# Two helices against a strand-rich face of 2-C-methyl-D-erythritol 2,4-cyclodiphosphate synthase

A tryptophan stood out from a β-strand, with a phenylalanine and an isoleucine lined up beside it. That was the site on our target, 2-C-methyl-D-erythritol 2,4-cyclodiphosphate synthase from Kosmotoga sp. Every structure and binding effect here was predicted by computer, and none was measured.

The target: MILDEELYRIGFGWDVHRIEKQKGNLYVGGIKVSDDYRAIAHSDGDALIHSLIDAMFGALSEGNIGIIFPSDEKNRGRRSTELLEEAIDVLKKSSFRVVNIDSTVIIKEVNLGDQINEMVILLSDTFGINKRKISIKPKSGNGIYERVLMAYSTLLLERRG

The starting binder, 63 residues long: GNEEAEMILMPLAEALQQLRQLEKAVEKSKDPKLRRSLLRAIREARERVERQMDEIREEAEEQ

The binder's first helix lay over target F12, W14, Y145 and Y152. Its second ran from the target's acidic N-terminal stretch across Y8, I10 and F12. Each mutant was built from the best design so far, the incumbent, and compared with it.

## 1. K33R

Once K33R was in the sequence, predicted affinity was essentially unchanged. In the second helix, the lysine had rested against target D4, and the arginine kept that contact while adding a salt bridge. An ion pair at the wet rim of an interface competes with water, which may explain the small return. The starting design stayed.

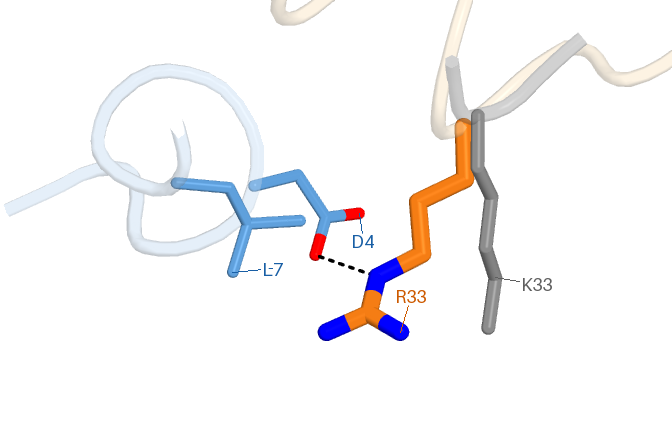
K33R near target D4 and L7, with the old side chain in gray, the new one in orange and target residues in blue. Only one of the repeated predictions is pictured each time, with dashes for its possible hydrogen bonds; the discussion ignores those that don't recur across predictions.

## 2. R40E

Next came the binder carrying R40E, which matched the incumbent in predicted binding. The arginine had leaned on target E5, whereas the glutamate found no lasting partner. Binder R36 lost its salt bridge to target D4, and binder S37 moved its hydrogen bond from the backbone of D4 to that of L7. This edge seemed able to rearrange cheaply. The edit was dropped.

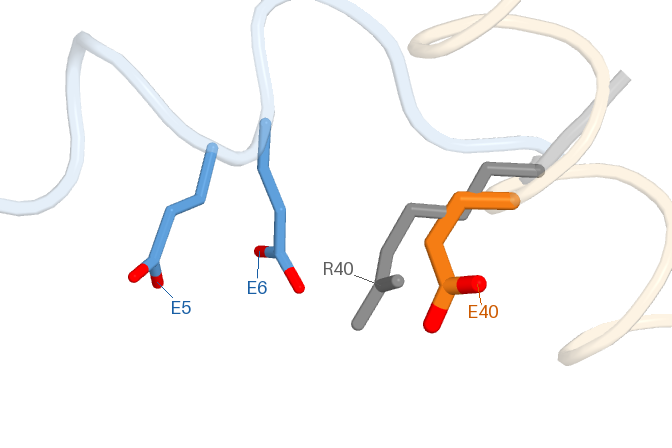
R40E near target E5 and E6.

## 3. L12M

Benchmarked against the incumbent, the L12M mutant ranked higher for predicted binding. In the first helix, the leucine had touched target F12 and W14; the methionine kept F12 and traded W14 for Y152. The backbone of binder I8 also gained a hydrogen bond to Y152, although contacts with target V16 and M150 fell away. A flexible, unbranched side chain plausibly settled better among the rings. This became the incumbent.

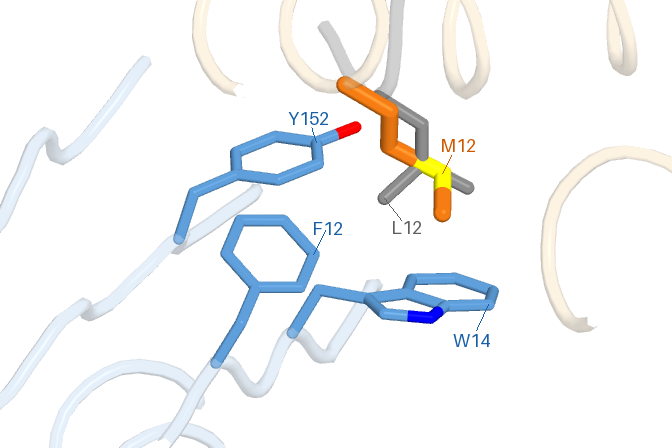
L12M with target F12, W14 and Y152.

## 4. M7I, K33R and Q52E

The complex with the M7I, K33R and Q52E mutant was predicted to be less tight than the incumbent's. Binder I7 preserved the methionine's contacts with target Y145, but R33 lost hold of target D4. Binder E52 still hydrogen-bonded to target W14, while bringing a negative charge close to target D54. Binder I8 and M12 also let go of target Y152. Repulsion was a reasonable suspect, though the blame could not be apportioned, and none of the edits was kept.

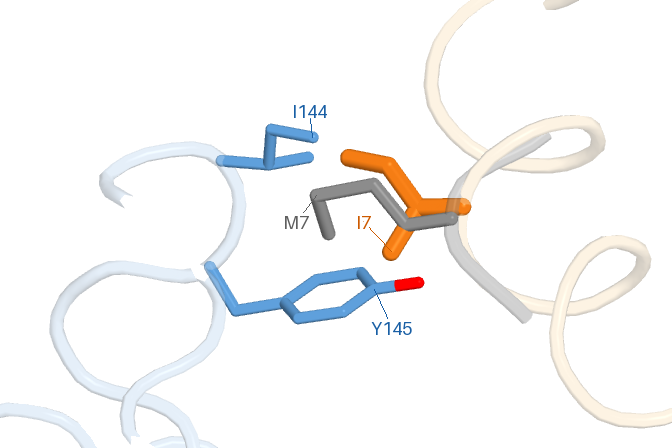
M7I with target I144 and Y145.

## 5. A15G

The A15G mutant was set against the incumbent, and its computed binding was inferior. The alanine's methyl group had sat on target F12, which glycine scarcely reached, and binder M12 shifted from target Y152 toward W14. Glycine removes nonpolar surface and tends to loosen a helix, and either effect could have mattered in this background. Alanine stayed.

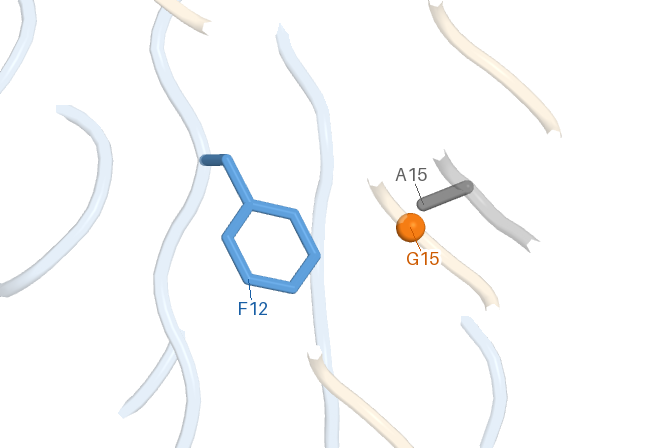
A15G beside target F12.

## 6. P11I, L34K and V49I

Together, P11I, L34K and V49I appeared inconsequential for predicted binding. Binder I11 added target M150 to the proline's contact with Y152, while K34 and I49 remained on target Y8 and F12. The second helix picked up contacts with target L7, but the first lost its backbone hydrogen bonds to target Y145 and Y152. Gains and losses may have cancelled, and the incumbent stood.

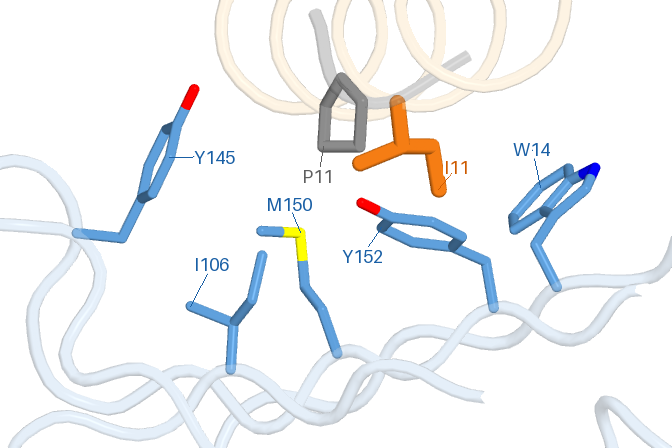
P11I among target W14, I106, Y145, M150 and Y152.

## 7. R48L

With R48L in place, predicted affinity was lower. The arginine had reached from the second helix to hydrogen-bond with the backbone of target I10 and G58, also lying against G58. Leucine, shorter and with no side-chain donor, made no stable contact. This spot evidently called for a long polar group able to satisfy backbone carbonyls, and arginine was retained.

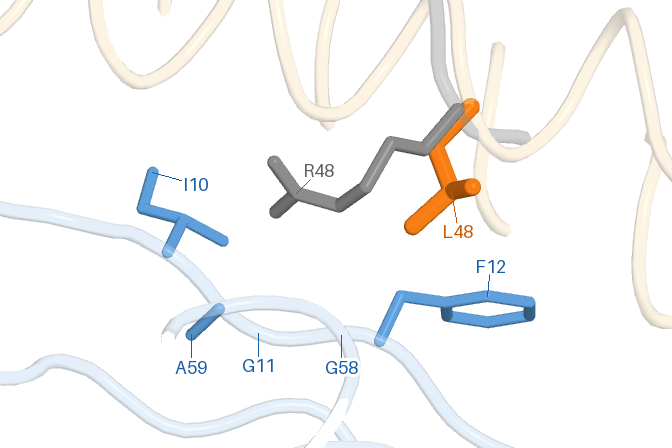
R48L near target I10, G11, F12, G58 and A59.

## 8. L34K and V49I

Here was the binder carrying L34K and V49I, which outperformed the incumbent in predicted binding. Both positions kept their partners: lysine can lay its hydrocarbon stem on target Y8, and isoleucine offers target F12 an extra carbon. Binder K33 and S37 also engaged target L7. Neither edit could be credited alone, and both were carried forward. Since the same pair had only tied when accompanied by P11I, that edit apparently carried a cost in that background.

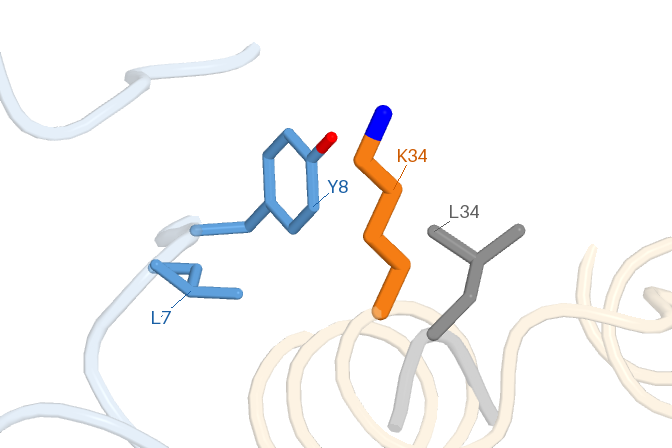
L34K with target L7 and Y8.

## 9. E14A and A15G

Measured against the incumbent in the model, the E14A and A15G mutant ranked lower for binding. Binder position 14 had no persistent contact before or after, while the glycine gave up alanine's contact with target F12. That loss echoed mutant 5, although a contribution from E14A could not be excluded. Both were discarded.

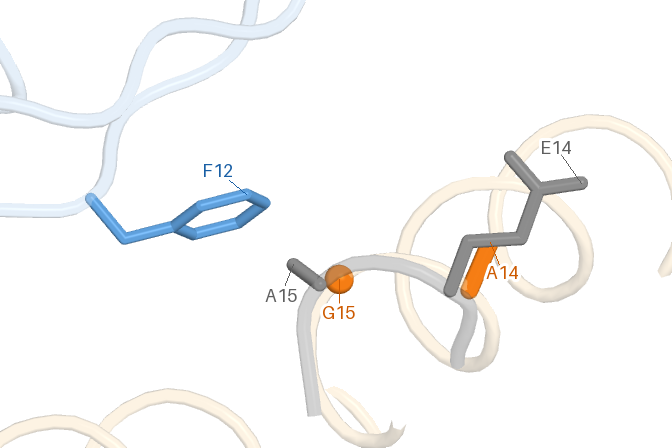
E14A and A15G near target F12.

## 10. M7I and E14A

The mutant with M7I and E14A was predicted to form a looser complex than the incumbent. Binder M7 had spanned target Y145 and M150, but the shorter, branched isoleucine reached only Y145. Position 14 again made no regular contact. Reduced reach was one possible cause, but the two edits were not separated, and neither was adopted.

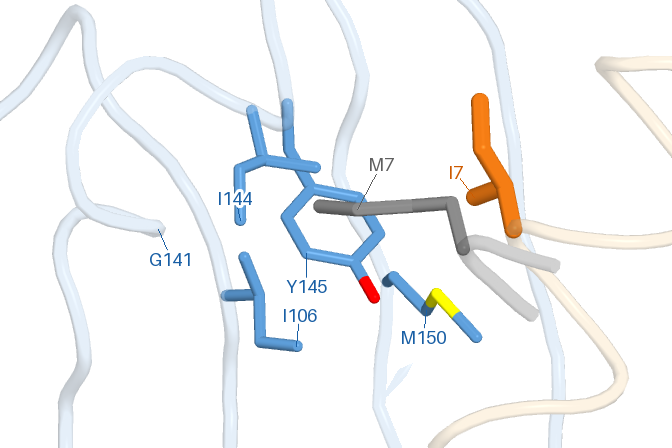
M7I among target I106, G141, I144, Y145 and M150.

## 11. M7Y, I8L and A45I

When M7Y, I8L and A45I were set against the incumbent, modelled binding was inferior. Binder Y7 touched target I144 and Y145 but left M150, and L8 reproduced the isoleucine's contacts. Binder I45 spread from target I10 onto G11 and F12, while nearby R48 lost its backbone hydrogen bond at I10 and gained one at G58. Binder L19 and I56 also came off the target. The added bulk may have displaced useful neighbors, and the incumbent remained.

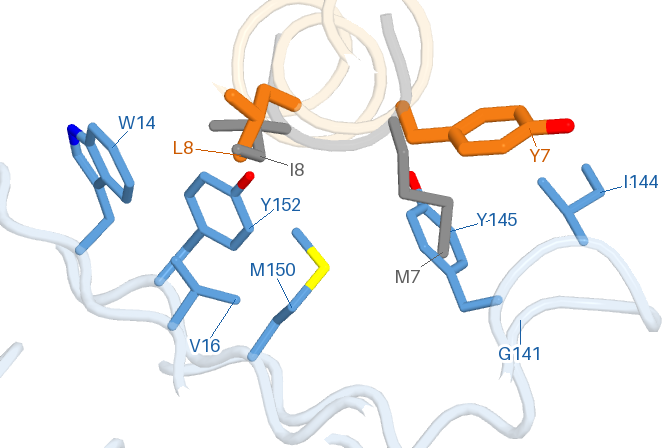
M7Y and I8L among target W14, V16, I144, Y145, M150 and Y152.

## 12. E4F and I8M

E4F with I8M appeared detrimental to predicted binding. Binder E4 had formed a salt bridge with target R18, and the phenylalanine found nothing to replace it. Binder M8 stayed on target W14 but lost the backbone hydrogen bond to Y152, a residue that binder M12 also left and binder E14 picked up. Either edit could have been responsible, so the lesson was tentative. Neither went forward.

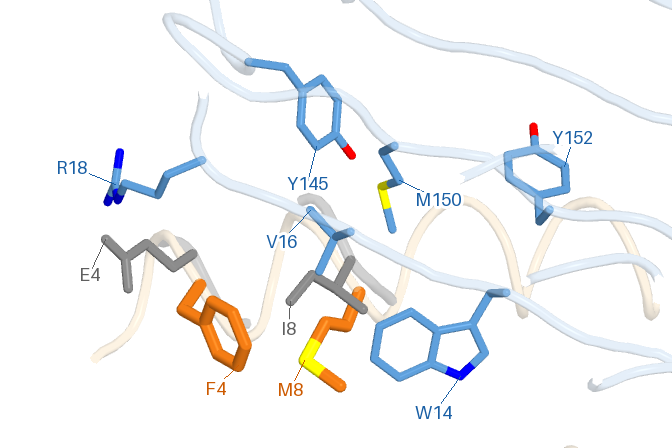
E4F and I8M near target W14, V16, R18, Y145, M150 and Y152.

## 13. A15G

Once A15G alone was added to the current incumbent, expected affinity fell. The contact with target F12 disappeared, binder I8 and M12 disengaged from target Y152, and binder I56 left target W14. With proline still at binder position 11, the methyl group seemed to help seat the first helix. Alanine was kept.

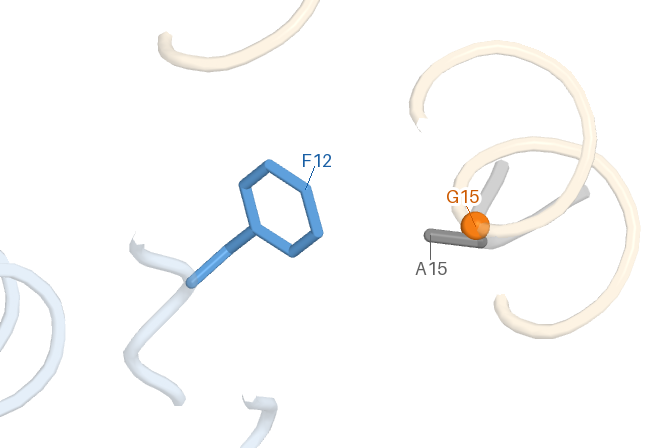
A15G next to target F12.

## 14. R40Y and A41L

Then came the binder carrying R40Y and A41L, which fell far below the incumbent in predicted binding. No reliable bound arrangement emerged, so there were no new contacts to read. In the incumbent, R40 had paired with target E6, and A41 had nestled against target Y8, R9 and I10. Position 40 had earlier tolerated glutamate, making a crowded leucine at 41 the likelier culprit, though that was never tested alone. Both edits were rejected.

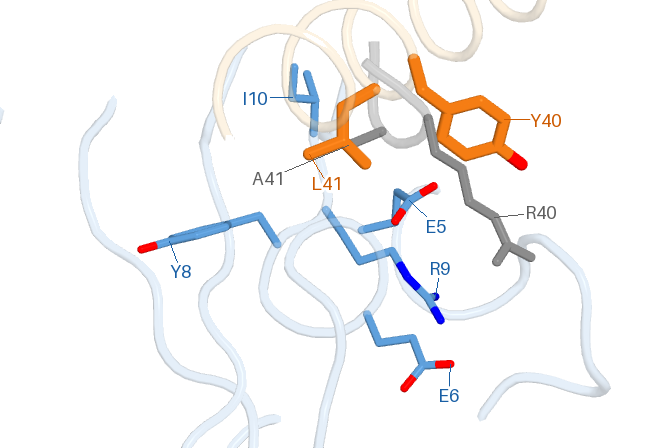
R40Y and A41L near target E5, E6, Y8, R9 and I10.

## 15. P11I, A15G and L22M

Benchmarked against the incumbent, the P11I, A15G and L22M mutant ranked higher for predicted binding. Where proline had touched only target Y152, binder I11 met F12, W14, M150 and Y152. Binder G15 hardly grazed target F12, while M22 settled on target I10, which leucine had only brushed. Binder M10, E14 and Q18 gained contacts with target Y145, Y152 and T154 respectively, as M12 left F12 and Y152.

Why would glycine be acceptable now? Perhaps replacing proline steadied the helix while glycine made room for it to sit differently, with isoleucine taking over at target F12. No edit could claim the gain alone, and all three entered the incumbent.

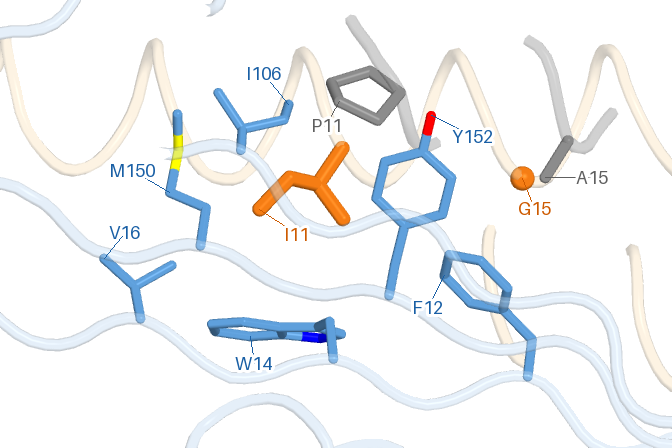
P11I and A15G among target F12, W14, V16, I106, M150 and Y152.

## 16. M7I and K33R

The M7I and K33R mutant was predicted to bind about as tightly as the incumbent. Binder I7 lost target V148 but held Y145 and, unlike in mutant 10, M150. Binder R33 exchanged the lysine's salt bridge with target E5 for contact with target L7. Both positions seemed to have some latitude here, and the incumbent stayed.

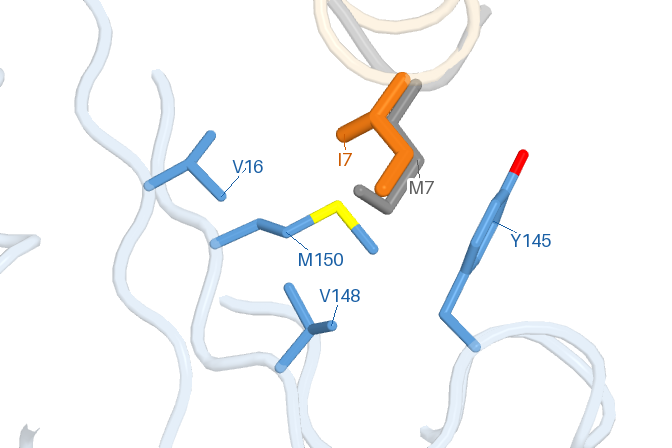
M7I with target V16, Y145, V148 and M150.

## The overall best

Mutant 15 was the best design, carrying P11I, L12M, A15G, L22M, L34K and V49I. Its predicted binding was far better than the starting design's, and its interface was modelled with confidence.

The final sequence: GNEEAEMILMIMAEGLQQLRQMEKAVEKSKDPKKRRSLLRAIREARERIERQMDEIREEAEEQ

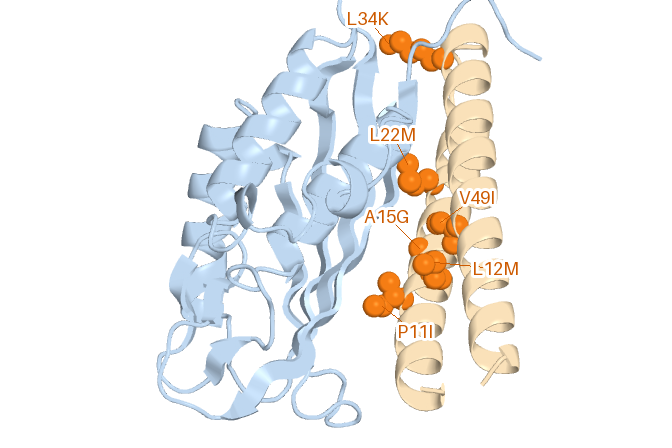
The whole final complex, with the target in pale blue, the binder in pale orange and side chains that differ from the start as orange spheres.

## What this target wanted

The predictions favored nonpolar cover for the target's strands. In the first helix, binder I11 sat among target F12, W14, M150 and Y152, I8 and M12 covered W14, and M7 and M10 lay on Y145 and M150. Binder M22 reached target I10, and Q18 supplied a hydrogen bond to target T154.

In the second helix, they favored K34 and L38 on target Y8, I42 on target I10 and I49 on target F12, with small alanines at 41 and 45. The clearest polar requirement was R48, bonded to the target's backbone. Single charge edits at 33 and 40 mattered little.

The predictions argued against leucine at binder position 48 and, less certainly, against bulk at 41 or 45, an acid at 52 near target D54, and giving up the E4 salt bridge. Glycine at 15 was disfavored except alongside I11 and M22, so those three were best treated as a set.